Designing an antibody Fv against an Acinetobacter DUF190 protein

How do you bury a surface that is partly greasy and partly charged? This site on a DUF190 domain-containing protein from an unclassified Acinetobacter was mostly helical, with methionine, tyrosine and isoleucine lying among glutamates and lysines. Covering the nonpolar groups generally pays, but taking water away from a charge is costly unless something replaces it.

Target sequence: MQGYQITFYSQLSVTQEGIPIHRWLLDVAKKMNLRGATVVNGREGLDHRGKFHSAGFFEMVDQPVLIQFILTAQESEQLFAYLKEIELELFYVKLDVEFGVIGSGE

Starting Fv: VH: EVQLQQSGAELARPGASVKLSCKASGYTSTLDLIQWVKQRPGQGLEWIGAIFIQLGTTRYIQNFKGKATLTADKSSSTAYMQLSSLASEDSAVYYCARTVLTEDTYAMEYWGQGTSVTVSS VL: DIVMTQSPASLSMAIGEKVTIRCITSTDISDEVNWYQQKPGEPPKLLISEKGTLKPGVPSRFSSSGYGTDFVFTIENMLSEDVADYYCLQSYRSLRTFGGGTKLEIK

Backbone model:
């Protein structure tokens, strides 16, 4: 199948509607019946504004988190239309991909 | 064809509350957004707020926070607006309008017929 | 909130004349302006959506142009059926705002 890999870059402390952003985005994926999303915890990172983030042992430092979607073009359009309407601000990368499930017909 | 059917006229006393309804028919979408607009007699259009029927997310303009409460019933595709603490300035026609969000449009394309609310002592 | 300053507030035009209505915005809204027509006793009707997109069934004598903060709505060759109130609306932000409206009458 043709579609997009969309990765949102955030931190563990970021919230939307009082919910951690990664859980909020998973809930959106569920409510919109999207193909799924994966949360990846980062060890360290430099964000798009140049701020450093870490999961350091001795610091309560804001840990990087990635929320990755694999979507068809239609699903991607729906997700972004919704996120734009609610004015969610997140750095993202959108890649053209081919995806599928081994052993299905798709 | 998309249609919006609004509830009938309301006559209320100052301090009371009313609950207006807006039922969407035709096809449904996860991104169905119902927007609400106020118009006092001889006045312009004033945007109140919006609700996603399926997702439940709401937005309100500052002037209507505390005045209007938006809810929805997913199973009946019906949006509701409750107006509280009614006063004379709340006497108006209230429209609901539907947007099916896409990348290209956020516009209020389909409109209900309007519900007249009259607040009198 | 984004302020939409619509002018003129009223306009009298002869049939066949060109109608021009302007909206100035308090901040850059890209091309995300919408134009509505409202006749007495009726709900508003969307004529032109974002990016100057003319809605199906709307005559081509209606158009919109502009980008950023300055937008113009035009009716070429006014007809008697164009007598109505007209409103701009920004949909750039989730909290939509209307212009003050323009009452269009026949001279």
């Amino acid at each position: 199948m043709q579609g997009y890999q969309i990765t949102f870059y955030s931190q563990l402390s970021v919230t939307q509607e009082g919910i951690p952003i990664h859980r909020w985005l998973l809930d959106v994926a569920k409510k919109m019946n999207l193909r799924g999303a994966t949360v990846v915890n980062g060890r360290e990172g430099l964000d798009h504004r140049g701020k450093f983030h870490s999961a350091g042992f001795f610091e309560m430092v804001d840990q990087p988190v990635l929320i990755q979607f694999i979507l068809t073009a239609q699903e991607s359009e729906q997700l972004f239309a919704y996120l734009k309407e609610i004015e969610l601000e997140l750095f993202y990368v959108k890649l053209d991909v081919e995806f599928g499930v081994i052993g299905s017909g798709e | 064809e998309v249609q919006l059917q609004q509830s009938g006229a309301e006559l209320a006393r100052p301090g009371a509350s009313v609950k207006l309804s807006c039922k969407a028919s035709g096809y449904t979408s996860t991104l169905d957004l119902i927007q609400w607009v106020k118009q006092r007699p001889g006045q312009g259009l004033e945007w109140i707020g919006a609700i996603f029927i399926q997702l439940g997310t709401t937005r309100y303009i500052q002037n209507f926070k505390g005045k209007a409460t938006l809810t929805a019933d997913k199973s009946s595709s019906t949006a509701y607006m409750q107006l509280s603490s009614l006063a004379s300035e709340d006497s108006a026609v209230y429209y609901c309008a539907r947007t099916v969000l896409t990348e290209d449009t956020y516009a209020m394309e389909y409109w209900g017929q309007g519900t007249s609310v009259t607040v009198s002592s | 909130d984004i302020v939409m300053t619509q002018s003129p507030a009223s306009l009298s035009m002869a049939i066949g004349e060109k109608v021009t209505i302007r909206c100035i915005t308090s901040t850059d809204i890209s091309d995300e302006v919408n134009w509505y027509q409202q006749k007495p006793g009726e709900p508003p009707k969307l004529l032109i959506s974002e990016k100057g997109t003319l809605k199906p069934g709307v005559p081509s004598r209606f158009s919109s142009s502009g980008y950023g903060t300055d937008f113009v709505f035009t009716i070429e060759n006014m007809l008697s059926e164009d007598v109505a109130d007209y409103y701009c609306l920004q949909s750039y932000r989730s909290l939509r705002t209307f212009g003050g409206g323009t009452k269009l009458e026949i001279k």

All the structures here were computed, and every verdict on binding came from evaluating those models, with nothing measured. H: and L: mark the binder's heavy and light chains, and unprefixed residues belong to the target. Numbering runs sequentially along each chain and follows no antibody scheme. Each round was built on the working design, meaning the best one up to that point.

Round 1. The binder bearing H:F52Y and L:S94K was predicted to engage the target far less tightly than the starting design. H:F52 in CDR-H2 had rested against Y82 and E85, while L:S94 in CDR-L3 had touched E85 and E87 and made a backbone hydrogen bond to E87. Lysine looked reasonable beside two glutamates, but the variant had no reliable pose, so crowding by either larger side chain remained a guess.

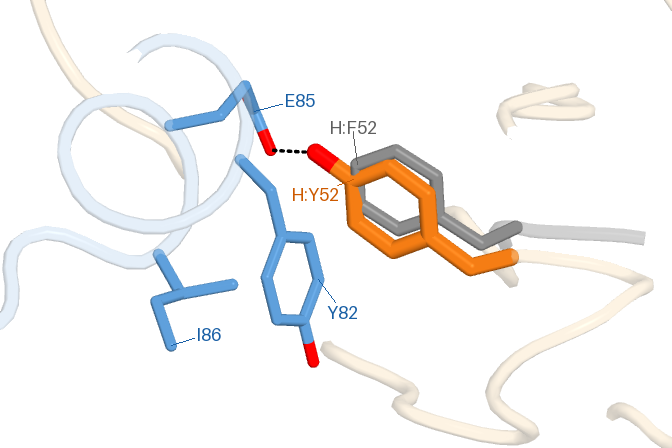
H:F52Y near Y82, E85 and I86, with the old side chain gray, the new one orange and target residues blue, as in all the close-ups. In every panel, a dashed line is a polar contact in that particular model; the text counts only contacts that most of the models share.

Round 2. H:L33V, L:S94T and L:L95V came out far looser in the prediction. H:L33 in CDR-H1 had leaned on E85, and L:L95 had only grazed E87. All three replacements branch at the beta carbon, which may have been awkward here, but the model could not place the binder convincingly enough to tell.

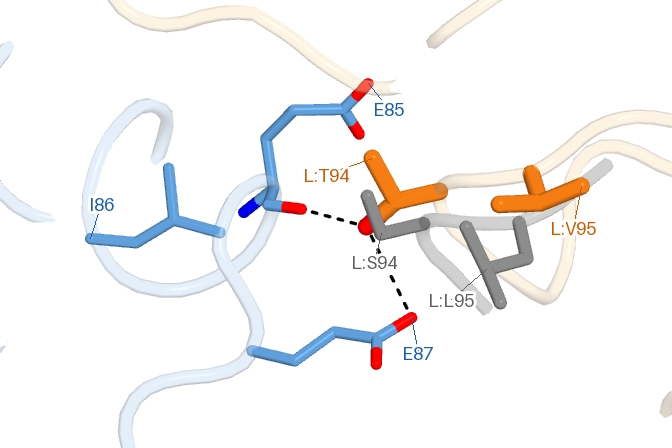
L:S94T and L:L95V with E85, I86 and E87.

Round 3. The L:L95F and L:R96L variant was expected to associate far less readily than the working design. L:R96 had formed a salt bridge with E85, which leucine cannot do. Leaving that carboxylate without its partner was a plausible cause, although no trustworthy complex emerged and the added phenylalanine could also have contributed.

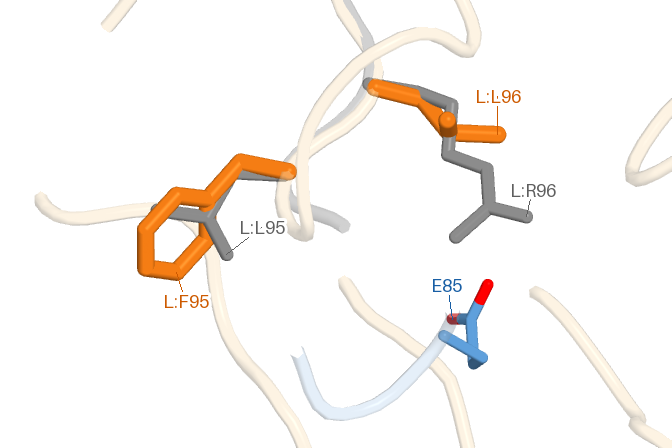
L:R96L and L:L95F near E85, with the variant laid onto the earlier design's pose.

Round 4. With H:Y106W, L:R93Q and L:L95N, the binder was modelled as holding the target far less tightly. H:Y106 in CDR-H3 had skimmed A81, K84 and E85, and L:R93 had lain against E87. The set added bulk and removed a positive charge near an acidic patch, but the pose was too uncertain to show which mattered.

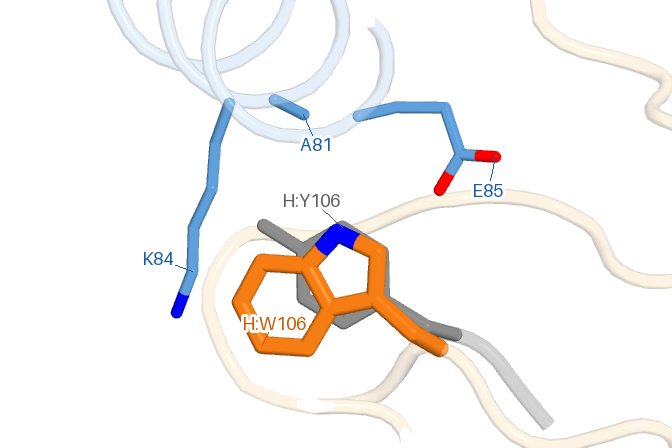
H:Y106W with A81, K84 and E85.

Round 5. H:L31I and H:L55Y gave a looser predicted complex. H:L31 in CDR-H1 had reached Q78 and Y82, whereas isoleucine kept only Q78. Tyrosine at H:55 in CDR-H2 retained leucine's contacts with K31, M32 and Y82, but H:T30 came off M32. A new hydrogen bond from L:S94 to E87 apparently did not make up for the thinner nonpolar packing.

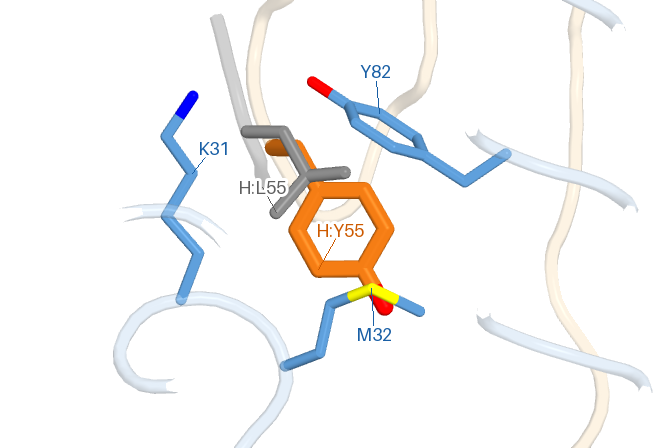
H:L55Y with K31, M32 and Y82.

Round 6. The H:L55M and H:Y106F variant was predicted to associate more readily, and it became the working design. Methionine kept K31, M32 and Y82 and also reached V28, as might suit a flexible, unbranched chain on an uneven hydrophobic patch. H:F106 settled against K84 and E85, which tyrosine had only brushed, and H:E103 picked up F80. Neither substitution was tested alone.

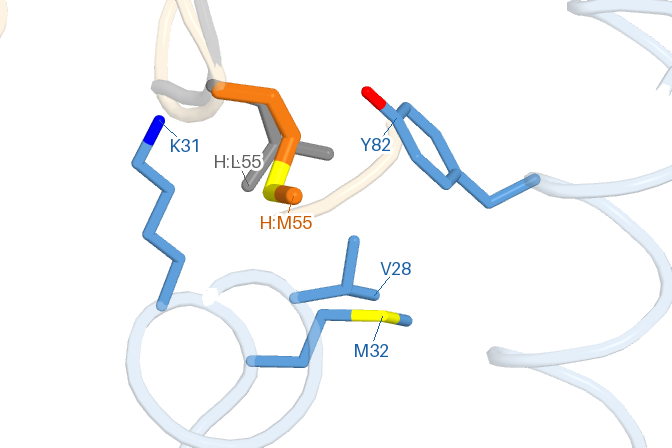
H:L55M with V28, K31, M32 and Y82.

Round 7. The binder carrying H:L101M, H:T102E and H:F106Y, all in CDR-H3, was computed to grip less tightly than the new working design. H:M101 added A81 to leucine's contact with E85, but H:Y106 lost E85 and H:E103 lost F80. Where threonine had grazed E77 and A81, H:E102 grazed E77 and Q78, bringing another negative charge toward E77 that may have been unwelcome.

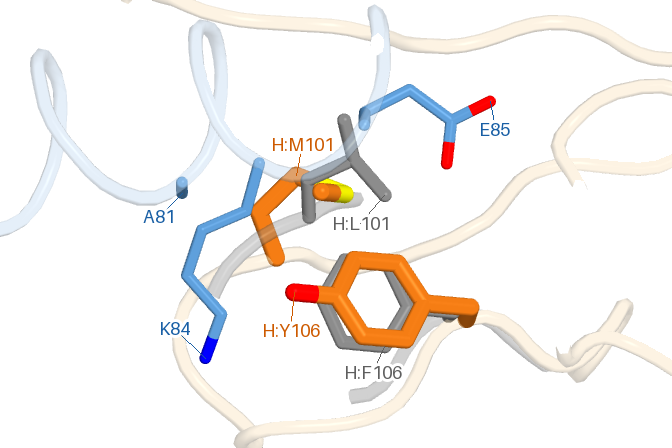
H:F106Y and H:L101M with A81, K84 and E85.

Round 8. H:L101I, H:E103F and L:R93G were far looser by prediction. H:E103 had sat against E77 and F80, with backbone hydrogen bonds to E77 and K84. Phenylalanine would have removed the like-charge pairing with E77, but the set also reshaped the leucine over E85 and deleted the arginine beside E87. With no dependable pose, the blame could not be assigned.

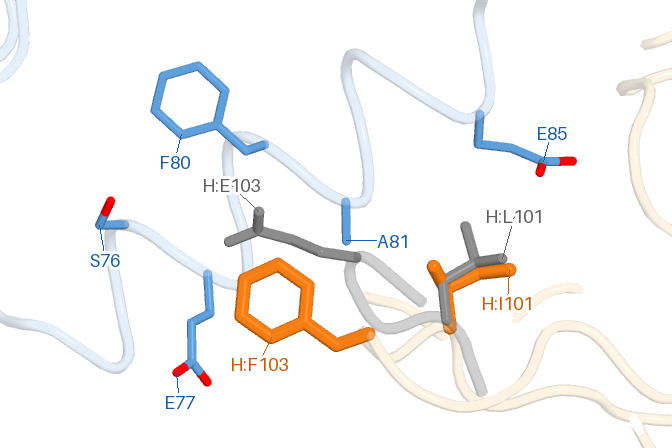
H:E103F and H:L101I with S76, E77, F80, A81 and E85.

Round 9. The H:F106Y and L:R93K variant was expected to associate about as readily as the working design, which stayed unchanged. Tyrosine again held K84 without E85, and lysine only brushed E87, where arginine had made fuller contact. This suggested that the other two substitutions had caused the decline in round 7.

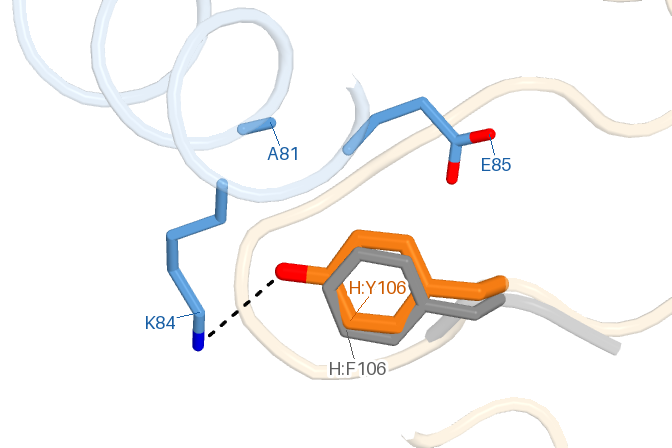
H:F106Y with A81, K84 and E85.

Round 10. The binder with H:T102K, H:E103D and L:Y92P was predicted to engage less tightly. H:K102 made firmer contact with E77 than threonine had, but the shorter H:D103 lost its packing against E77 and F80 and the backbone hydrogen bond to K84, while staying near E77's charge. L:P92 in CDR-L3 exchanged a faint touch on E87 for one on K84. H:L101 moved from E85 to A81 and H:T30 left M32, so the damage may have been distributed.

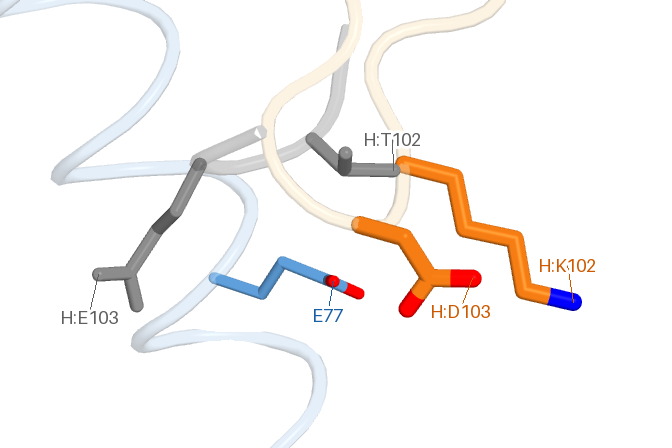
H:E103D and H:T102K near E77, with the old binder laid onto the new pose.

Round 11. H:T30S, H:L33F and L:R93Y came out far looser in the model. Lacking threonine's methyl group, H:S30 in CDR-H1 gave up M32 and merely grazed Q78. H:F33 still met E85, but L:Y93 hardly reached E87, and a salt bridge that L:E32 had been making with K84 disappeared. Weaker contact at both ends of the site was a possible explanation.

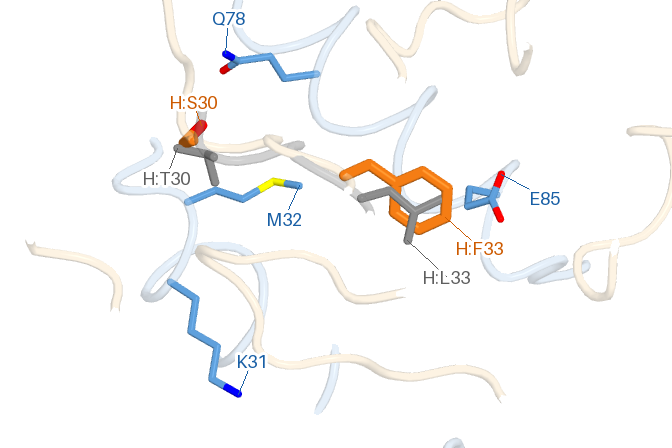
H:T30S and H:L33F with K31, M32, Q78 and E85.

Round 12. The H:L31V, H:L33K and H:M55L variant was computed to associate far less readily. H:K33 did form a salt bridge with E85, but H:V31 lost Y82, H:L55 lost V28 and M32, H:R59 lost its packing and hydrogen bond to I86, and L:S94 left E85. Since E85 already had a partner in L:R96, another cation perhaps offered little in return for so much lost contact.

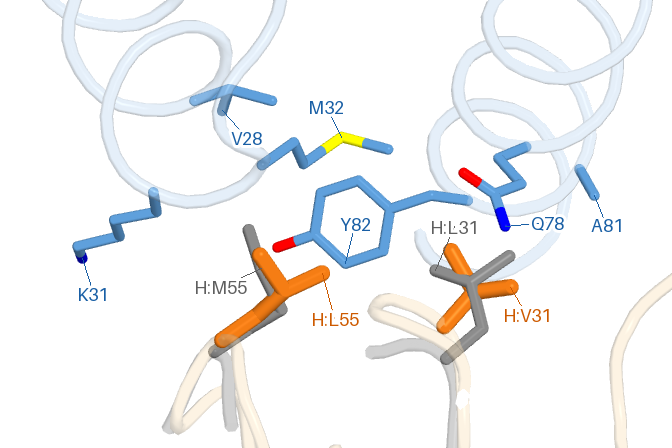
H:M55L and H:L31V with V28, K31, M32, Q78, A81 and Y82.

Round 13. The binder bearing H:F106P and L:T53K was predicted to engage about as tightly as the working design and was not kept. Proline gave up K84 and E85, and L:53 in CDR-L2 made no lasting contact with either side chain. H:E103 lost F80, while H:M55 gained a backbone hydrogen bond to K31 and H:L101 reached A81. The ring at H:106 therefore seemed dispensable, hinting that methionine had mattered more in round 6.

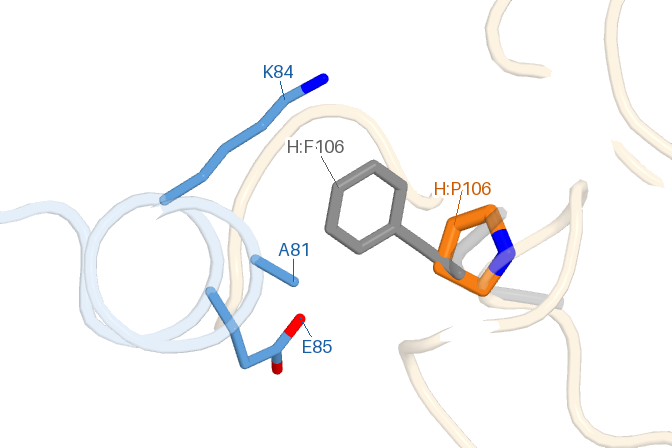
H:F106P with A81, K84 and E85.

Round 14. H:L31V and H:I53L gave a tighter predicted complex, and both were carried forward. This time valine kept both Q78 and Y82, so it had probably not been the main problem in round 12. H:53 in CDR-H2 stayed off the target before and after. H:L101 gained A81 and L:E32 lost its bridge to K84, which did little to explain the improvement.

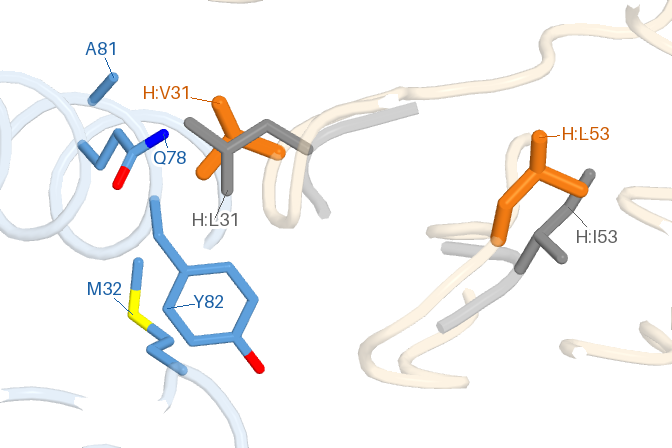
H:L31V and H:I53L with M32, Q78, A81 and Y82.

Round 15. The H:T30P, L:E32N and L:L95A variant was expected to associate more readily and became the working design. Proline preserved threonine's contact with M32, while L:32 in CDR-L1 and L:95 had no persistent target contact before or after. H:V31 actually lost Y82, and H:L101 lost A81. The contacts did not account for the gain, though proline might have stiffened CDR-H1 in a useful shape.

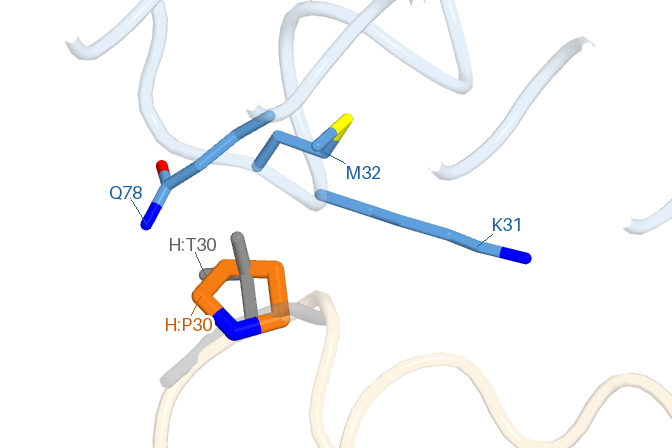
H:T30P with K31, M32 and Q78.

Round 16. With H:V31A and H:F52L, the binder was modelled as engaging less tightly. Alanine no longer reached Q78, and leucine kept Y82 but dropped phenylalanine's contact with E85. H:T57 shifted its packing from Y82 to I86, H:R59 traded packing on I86 for a salt bridge with E87, and H:E103 lost a salt bridge to K84. The smaller side chains probably left the helical face underfilled.

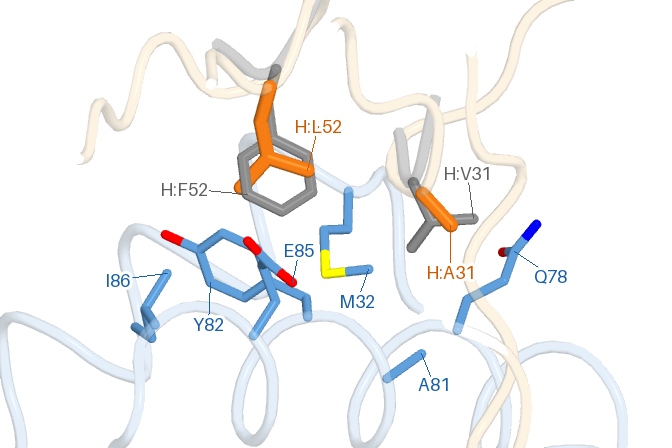
H:F52L and H:V31A with M32, Q78, A81, Y82, E85 and I86.

Round 17. H:P30D, H:M55V and H:E103D were predicted to be far looser. H:D30 only skimmed M32 and Q78, and H:V55 kept K31 and Y82 but lost M32. H:E103 had been bridging to K84 and K94, touching E77 and F80, and making a backbone hydrogen bond to E77. Aspartate kept only the unfavorable proximity to E77's charge, consistent with its being too short, as in round 10.

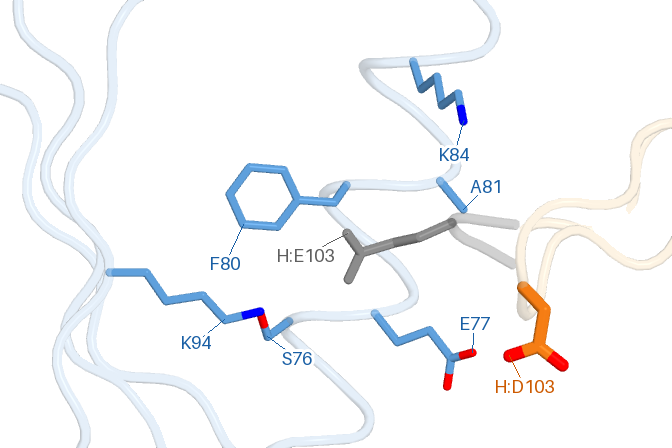
H:E103D with S76, E77, F80, A81, K84 and K94.

The best design overall came from round 15, carrying H:T30P, H:L31V, H:I53L, H:L55M, H:Y106F, L:E32N and L:L95A. It had a confidently modelled interface and was predicted to bind far better than the start.

Final Fv: VH: EVQLQQSGAELARPGASVKLSCKASGYTSPVDLIQWVKQRPGQGLEWIGAIFLQMGTTRYIQNFKGKATLTADKSSSTAYMQLSSLASEDSAVYYCARTVLTEDTFAMEYWGQGTSVTVSS VL: DIVMTQSPASLSMAIGEKVTIRCITSTDISDNVNWYQQKPGEPPKLLISEKGTLKPGVPSRFSSSGYGTDFVFTIENMLSEDVADYYCLQSYRSARTFGGGTKLEIK

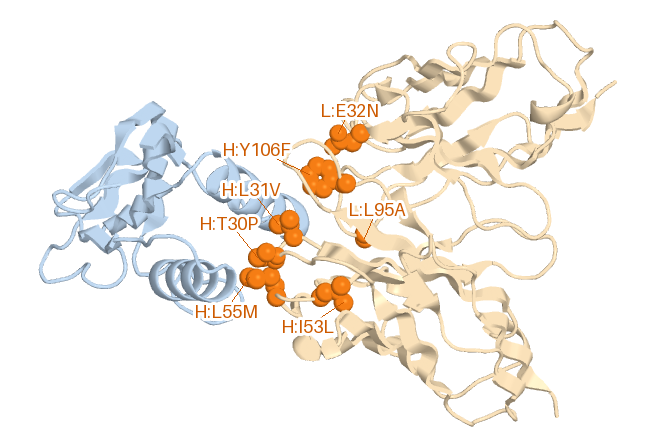
The whole final complex, with the target pale blue, the binder pale orange and side chains that differ from the start shown as orange spheres.

So what did this target want? Substitutions always came in groups, so the preferences at single positions remain inferences. The predictions favored nonpolar cover over M32, Q78 and Y82, supplied by proline at H:30, valine at H:31, phenylalanine at H:52 and methionine at H:55. H:T57 and H:R59 added hydrogen bonds to Y82 and the I86 backbone, though neither was varied.

On the charged side, the predictions favored flanking E85 with leucines at H:33 and H:101 and pairing it with L:R96. E87 was served by L:R93 and a small serine at L:94. H:103 did best as glutamate, long enough to reach F80, K84 and K94 despite having E77 nearby, while H:106 tolerated both rings and proline.

The models argued against shortening H:103, uncovering M32, removing the CDR-L3 positive charges, enlarging L:94, or adding a salt bridge at the expense of the surrounding packing.